# Nanobody substitutions against a Fictibacillus DUF5662 family protein

Target, a DUF5662 family protein from Fictibacillus: MPAYGKYLLYIFEHKLNVFIECWKLGLYVQAFTHDLSKLHPAEFFTYAKKFYSDEKPSEVEWQYAWLHHQHHNKHHWNYWVVDQLKREAVPIPRKFILEMICDYKSISRR

Starting nanobody (both chains are numbered sequentially): DVQLVESGGGLVQPGGSLRLSCAASESSFSIYQMAWYRQGPGEQRELVAVISNGGIAVYADSVKGRFTISRDNAKNMVYLLMSNLRPEDTAVYYCNRGSYAPWGQGTQVTVSS

Predicted structure:
């Protein structure tokens, strides 16, 4: 299906751009591991439909994929949340704040 | 999907202040990390500041202490308060929510005497 191919291409391009930014900051492990969860079935098919298909996922499908991504990637704030209602969270370790920055800097290359 | 509209740019003298606004469409704004970028004449677009969905902010070194990013999730707004502006801050400023979002038109900031 063309949506899955387009999303796979996006994943490779995104990972390459983030790899470059992480490498500049000495984040060598994260340069390789950033966003690997996007290839997991819990995220891949739903994300591909969300952004590259006319037939969108249901709200519940999207929420599951989004939660999977947030909870499997330490460079997202929601990974560190202890209590959603009280908005309590553990401080994000510096290396994951830097990875988040690399993620956002990679957008400049598009 | 989500549309982001930047505003609040203009001409300002060195040392002046401006507040940029970024209006988002109503859906799903509060779950996204948001960022400001800028692009000067002939330059690559560069990251200025990022704010988490919970309000944690991170800044580029060139703007630390002078710029403040903030958000109002009830109004679907992100702001960039720019203080002590310098000629090198002259650029088109963009907001963006991450890897999946297209760029908007931006808002021009010009710092000149």

All structures and binding effects here are predicted by computer, not measured in a laboratory.

## Glutamine 33 to proline, serine 99 to glutamate, tyrosine 100 to phenylalanine

Predicted binding is much stronger than for the starting nanobody, so this design becomes the template for further substitutions. In CDR1, Gln33 only grazes the target, whereas Pro33 packs against target Tyr104 and forms a backbone hydrogen bond with it.

In CDR3, Glu99 keeps serine's hydrogen bond to target Tyr10, adds one to target His14 and forms a salt bridge with target Lys38. That pairing may offset the nearby negative charges of target Asp35 and Asp103. Phe100 loses tyrosine's hydrogen bond to that lysine but stays among aromatic rings. No substitution can be credited individually.

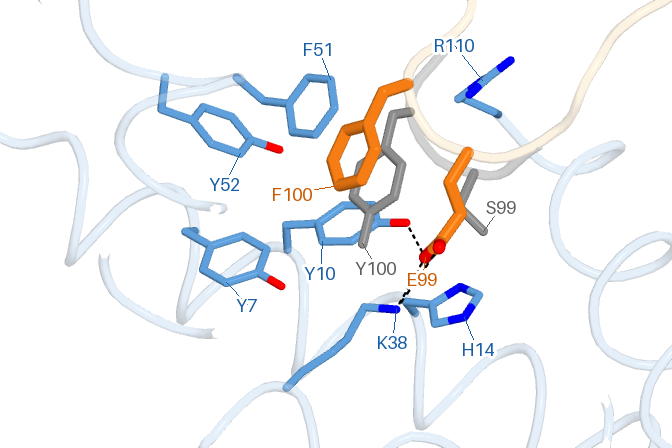
Positions 99 and 100 change to glutamate and phenylalanine (old side chains gray, new orange) near target Tyr10, His14, Lys38 and Phe51 (blue). Each close-up shows one of several predicted models, with close polar atoms joined by dashes; some don't hold up in repeat predictions, and the text doesn't count them.

## Serine 30 to threonine, alanine 35 to valine

This design is far less likely to bind, by the model, and docks differently. Position 30 loses its backbone hydrogen bond to target Arg87. Ala35 sits snugly against target Tyr104, but Val35 hardly reaches it, perhaps because the branched side chain cannot fit the original arrangement.

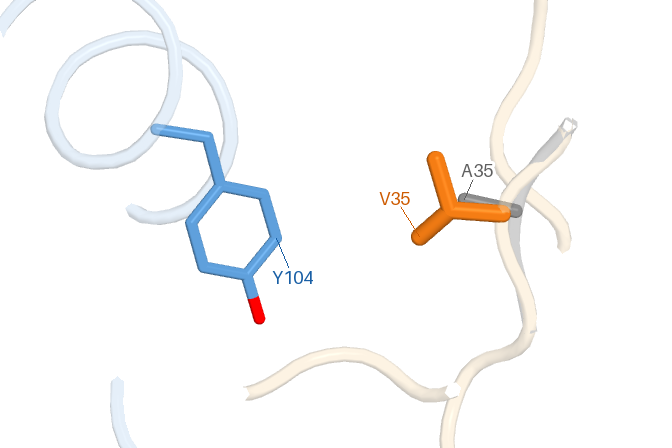
Alanine 35 to valine beside target Tyr104, with the old binder overlaid on the new pose.

## Isoleucine 56 to threonine, glycine 98 to asparagine

Predicted binding is much weaker, and the model finds no reliable placement. In the template, Ile56 of CDR2 just brushes target Trp77, while Gly98 makes a backbone hydrogen bond to target Arg110. Glycine's flexibility may help shape CDR3.

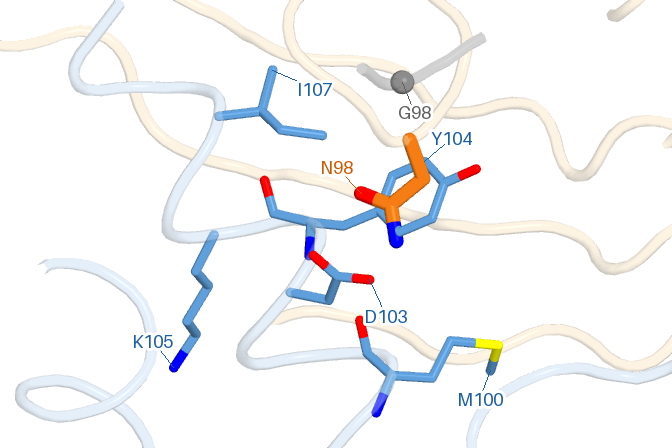
Glycine 98 to asparagine, overlaid on the template's pose near target Asp103, Tyr104 and Ile107.

## Serine 30 to phenylalanine, glycine 98 to lysine, glutamate 99 to tryptophan

These substitutions are predicted to be very damaging. Docking becomes too uncertain to assign new contacts. Tryptophan cannot reproduce Glu99's salt bridge, and both small residues, whose backbones bond to target arginines, become bulky.

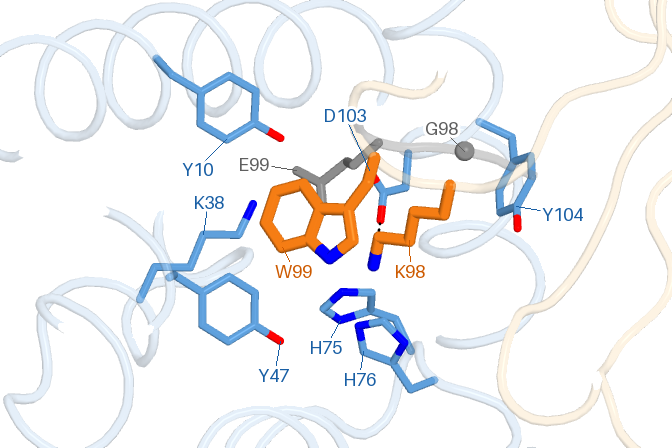
Lysine at 98 and tryptophan at 99, with target Tyr10, Lys38 and Asp103.

## Serine 52 to glycine, alanine 101 to leucine

Predicted binding is weaker. Gly52 gives up serine's packing on target Trp77, and Leu101 lacks alanine's backbone hydrogen bond to target Arg110. Binder Pro33 and Arg97 also lose their backbone bonds to target Tyr104, suggesting a wider disturbance.

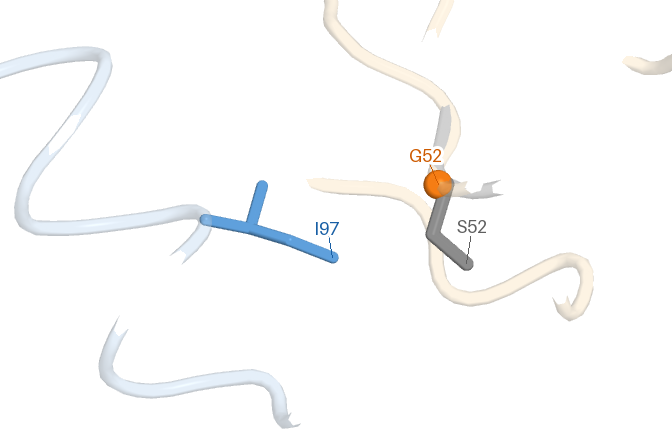
Serine 52 to glycine near target Ile97, with the old binder overlaid on the new pose.

## Glycine 54 to threonine, glutamate 99 to serine

By the model, binding is much less likely. Thr54 makes closer contact with target Arg87 than glycine does. Ser99, however, is short and neutral, keeping target Tyr10 but losing target His14 and Lys38. Binder Pro33 also comes away from target Tyr104, and these losses probably outweigh the gain.

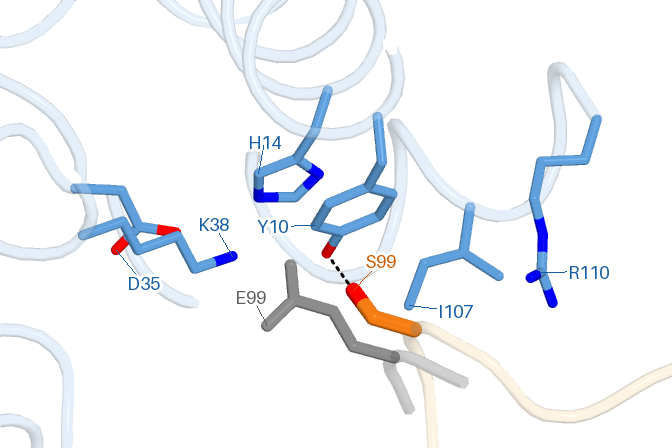
Glutamate 99 to serine among target Tyr10, His14 and Lys38.

## Isoleucine 31 to valine, proline 33 to phenylalanine, serine 52 to histidine

The combination is predicted to be damaging. Val31 still packs on target Trp66, His52 still meets target Trp77, and Phe33 reaches target Trp77 and Met100 as well as Tyr104. These contacts do not explain the decline.

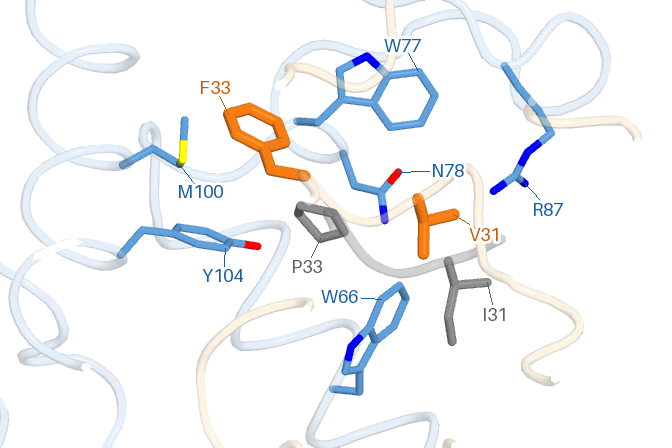
Valine at 31 and phenylalanine at 33, with target Trp66, Trp77, Met100 and Tyr104.

## Arginine 97 to serine, glutamate 99 to phenylalanine

Predicted binding weakens sharply, with no trustworthy complex emerging. In the template, Arg97 makes a backbone hydrogen bond to target Tyr104. Phenylalanine offers neither Glu99's charge nor its side-chain hydrogen bonds, a plausible contributor.

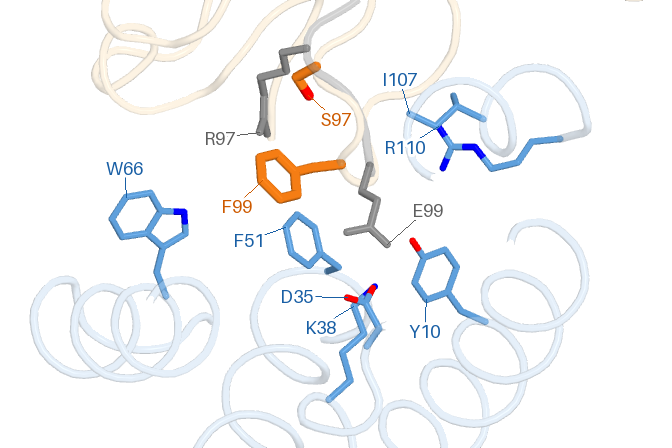
Serine at 97 and phenylalanine at 99, with target Tyr10, Asp35 and Lys38.

## Proline 33 to asparagine, phenylalanine 100 to glycine, alanine 101 to leucine

The model rates this design far less likely to bind. Asn33 hydrogen-bonds to target Tyr104 without proline's packing, and Leu101 again lacks the bond to target Arg110. Gly100 has no ring to lay against target Tyr10, Phe51 and Tyr52, which probably leaves that greasy surface exposed.

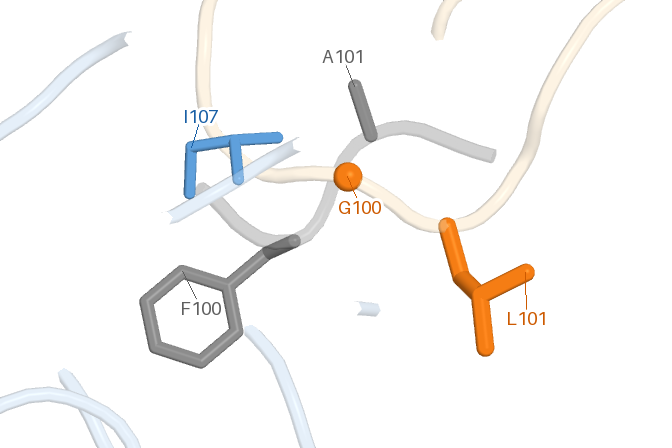
Glycine at 100 and leucine at 101 with target Ile107, the old binder overlaid on the new pose.

## Asparagine 53 to aspartate, phenylalanine 100 to histidine

This pair is predicted to be tolerated, with little change, and the template stays. Asp53 trades contacts with target Trp77 and Asn78 for a backbone bond to target Arg87. His100 preserves the ring packing and hydrogen-bonds to target Tyr52, while binder Glu99 loses its bonds to target Tyr10 and His14. Gains and losses may cancel.

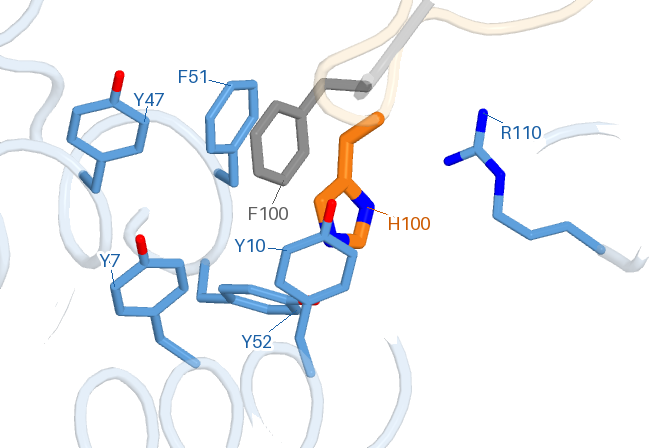
Phenylalanine 100 to histidine among target Tyr10, Phe51 and Tyr52.

## Glycine 54 to threonine, glycine 98 to tyrosine, phenylalanine 100 to tyrosine

Binding is predicted to be much weaker, and the nanobody's position is unresolved. Tyrosine at 100 already fits the aromatic patch in the starting design, so suspicion falls more on replacing the glycines, which lie by target Trp77 and Arg110.

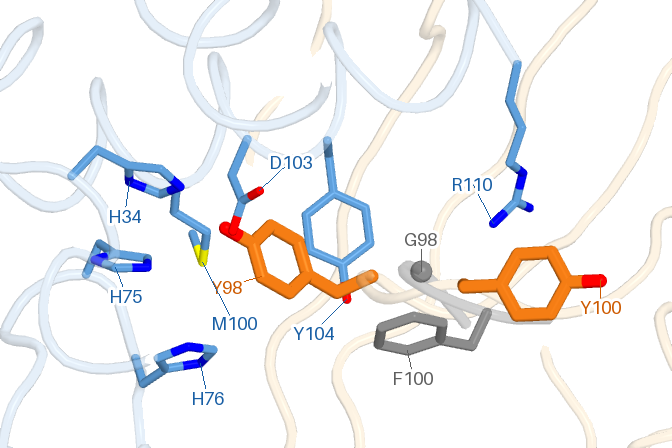
Tyrosines at 98 and 100, overlaid on the template's pose with target Asp103, Tyr104 and Arg110.

## Serine 30 to arginine, isoleucine 31 to asparagine

Predicted binding is stronger, and this design becomes the template. Arg30 only skims target Arg87, losing serine's backbone bond, while Asn31 packs on target Trp66 as isoleucine does. Binder Pro33 gains packing on target Met100, so the benefit may come from CDR1 settling differently.

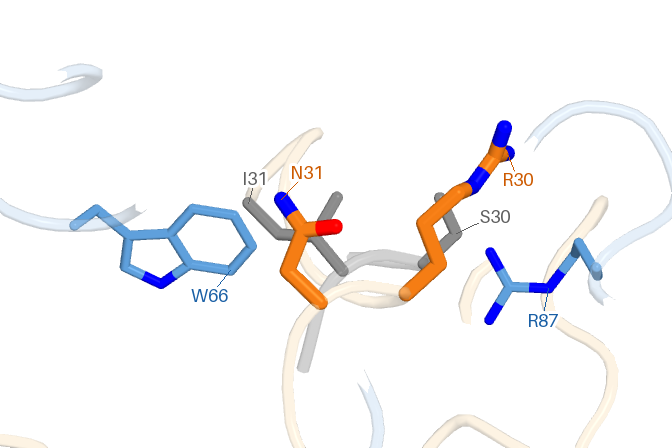
Arginine at 30 and asparagine at 31, with target Trp66 and Arg87.

## Asparagine 53 to isoleucine, glutamate 99 to lysine

The model predicts heavy damage. Ile53 keeps the packing on target Trp77 but loses a backbone bond to target Arg87. Lys99 replaces the salt bridge with a like charge beside target Lys38, where repulsion is likely, and loses the bonds to target Tyr10 and His14.

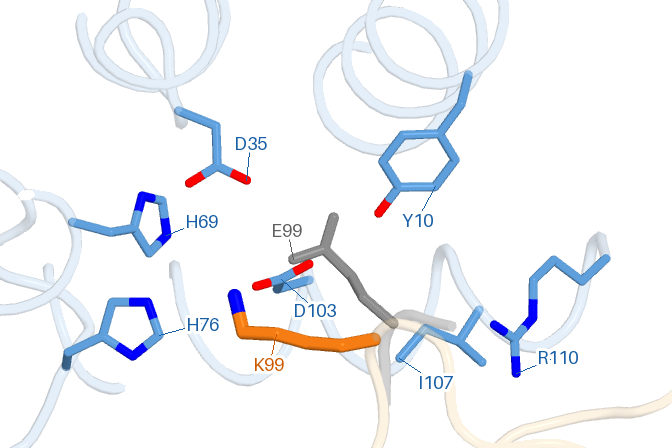
Glutamate 99 to lysine near target Tyr10, Asp35 and Asp103.

## Isoleucine 56 to serine, glutamate 99 to tyrosine, phenylalanine 100 to tyrosine

Much weaker binding is predicted. Ser56 exchanges packing on target Ile92 and Ile97 for target Trp77, and Tyr100 stays in the aromatic patch. Tyr99 makes none of glutamate's polar contacts, which may be the main cost, although binder Pro33 also loses its bond to target Tyr104.

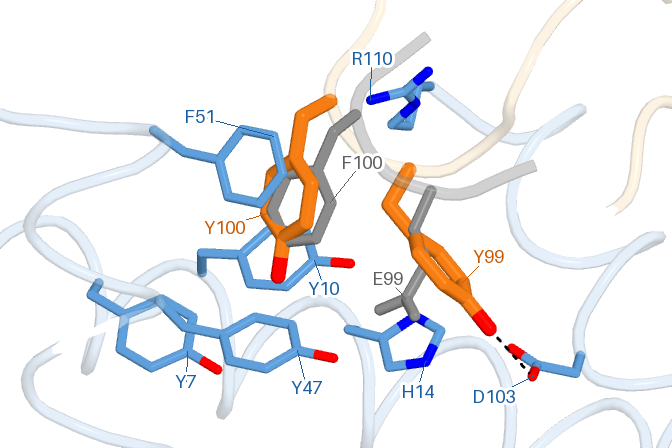
Tyrosines at 99 and 100, with target Tyr10, His14, Tyr47 and Phe51.

## Serine 52 to valine, glycine 98 to tryptophan

This design is less likely to bind, by the model. Val52 adds packing on target Trp77 and Met100, and Trp98 reaches target Phe51 and Trp62. However, Gly98's bond to target Arg110 disappears, along with several other CDR2 contacts, so the extra bulk may displace useful interactions.

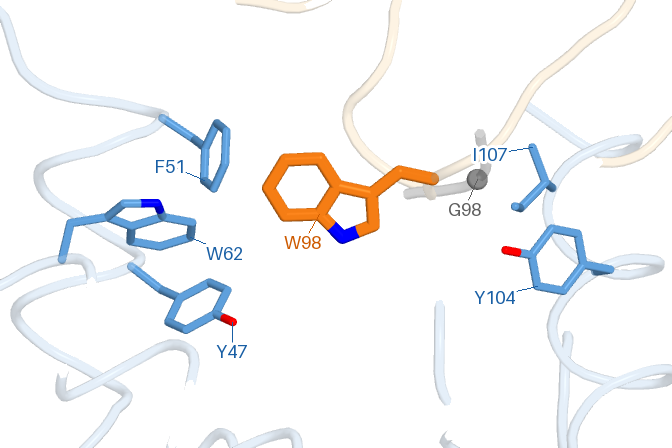
Glycine 98 to tryptophan beside target Phe51 and Trp62.

## Serine 52 to glycine, glycine 54 to serine

The pair is predicted to be advantageous and becomes the template. Ser52 hardly touches the target, so glycine sacrifices little. Ser54 turns a glancing contact with target Trp77 into a hydrogen bond, and binder Tyr32 gains one to target Trp66. Gly52 fares worse alongside Leu101, so its effect may depend on its partner.

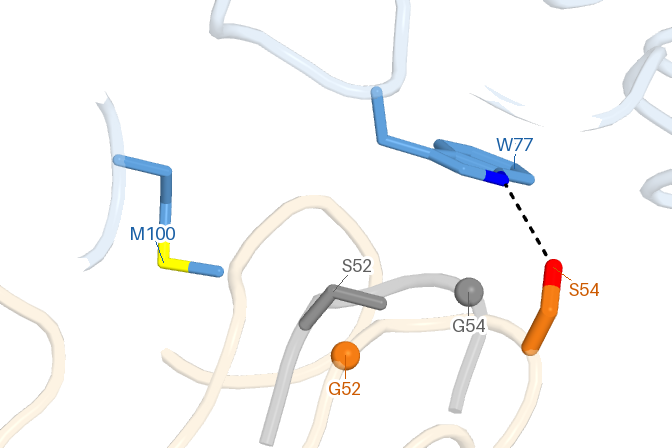
Glycine at 52 and serine at 54, with target Trp77 and Met100.

## Asparagine 31 to glutamate, arginine 97 to methionine, alanine 101 to glutamine

Predicted binding is weaker. Glu31 replaces a hydrogen bond to target Arg87 with a salt bridge, and Met97 and Gln101 retain their backbone bonds. Binder Arg30 loses the bond it makes to target Arg87 in this template, and binder Val50 leaves target Met100, but the cause remains unclear.

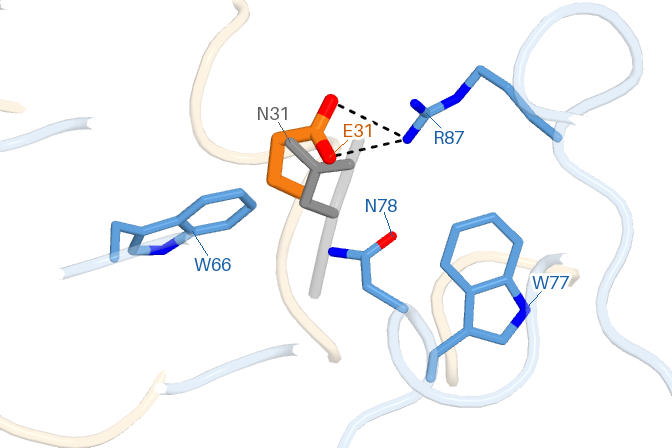
Asparagine 31 to glutamate near target Trp66 and Arg87.

## What the predictions favor

The best design carries Arg30, Asn31, Pro33, Gly52, Ser54, Glu99 and Phe100. Its interface is confidently modelled, and its predicted binding is much stronger than at the start.

Final nanobody: DVQLVESGGGLVQPGGSLRLSCAASESSFRNYPMAWYRQGPGEQRELVAVIGNSGIAVYADSVKGRFTISRDNAKNMVYLLMSNLRPEDTAVYYCNRGEFAPWGQGTQVTVSS

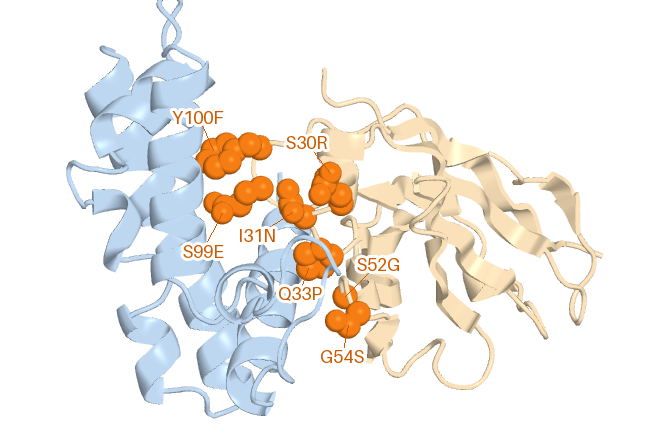
The final complex, with the target pale blue, the binder pale orange and changed side chains as orange spheres.

The predictions favor close packing around target Tyr104 from binder Pro33, Ala35, Tyr37, Leu47 and Val50, with binder Trp103 covering target Ile107. In CDR3, they favor glutamate at 99 facing target Lys38 and His14, and a ring at 100 against target Tyr10 and Phe51. Small polar side chains at binder positions 31 and 54 appear to suit target Arg87 and Trp77, respectively.

Avoid replacing binder Glu99 or Gly98, removing the ring at 100, or enlarging Ala35 or Ala101. Every design that does so is predicted to be weaker, although each also carries other substitutions, so these are trends rather than isolated effects.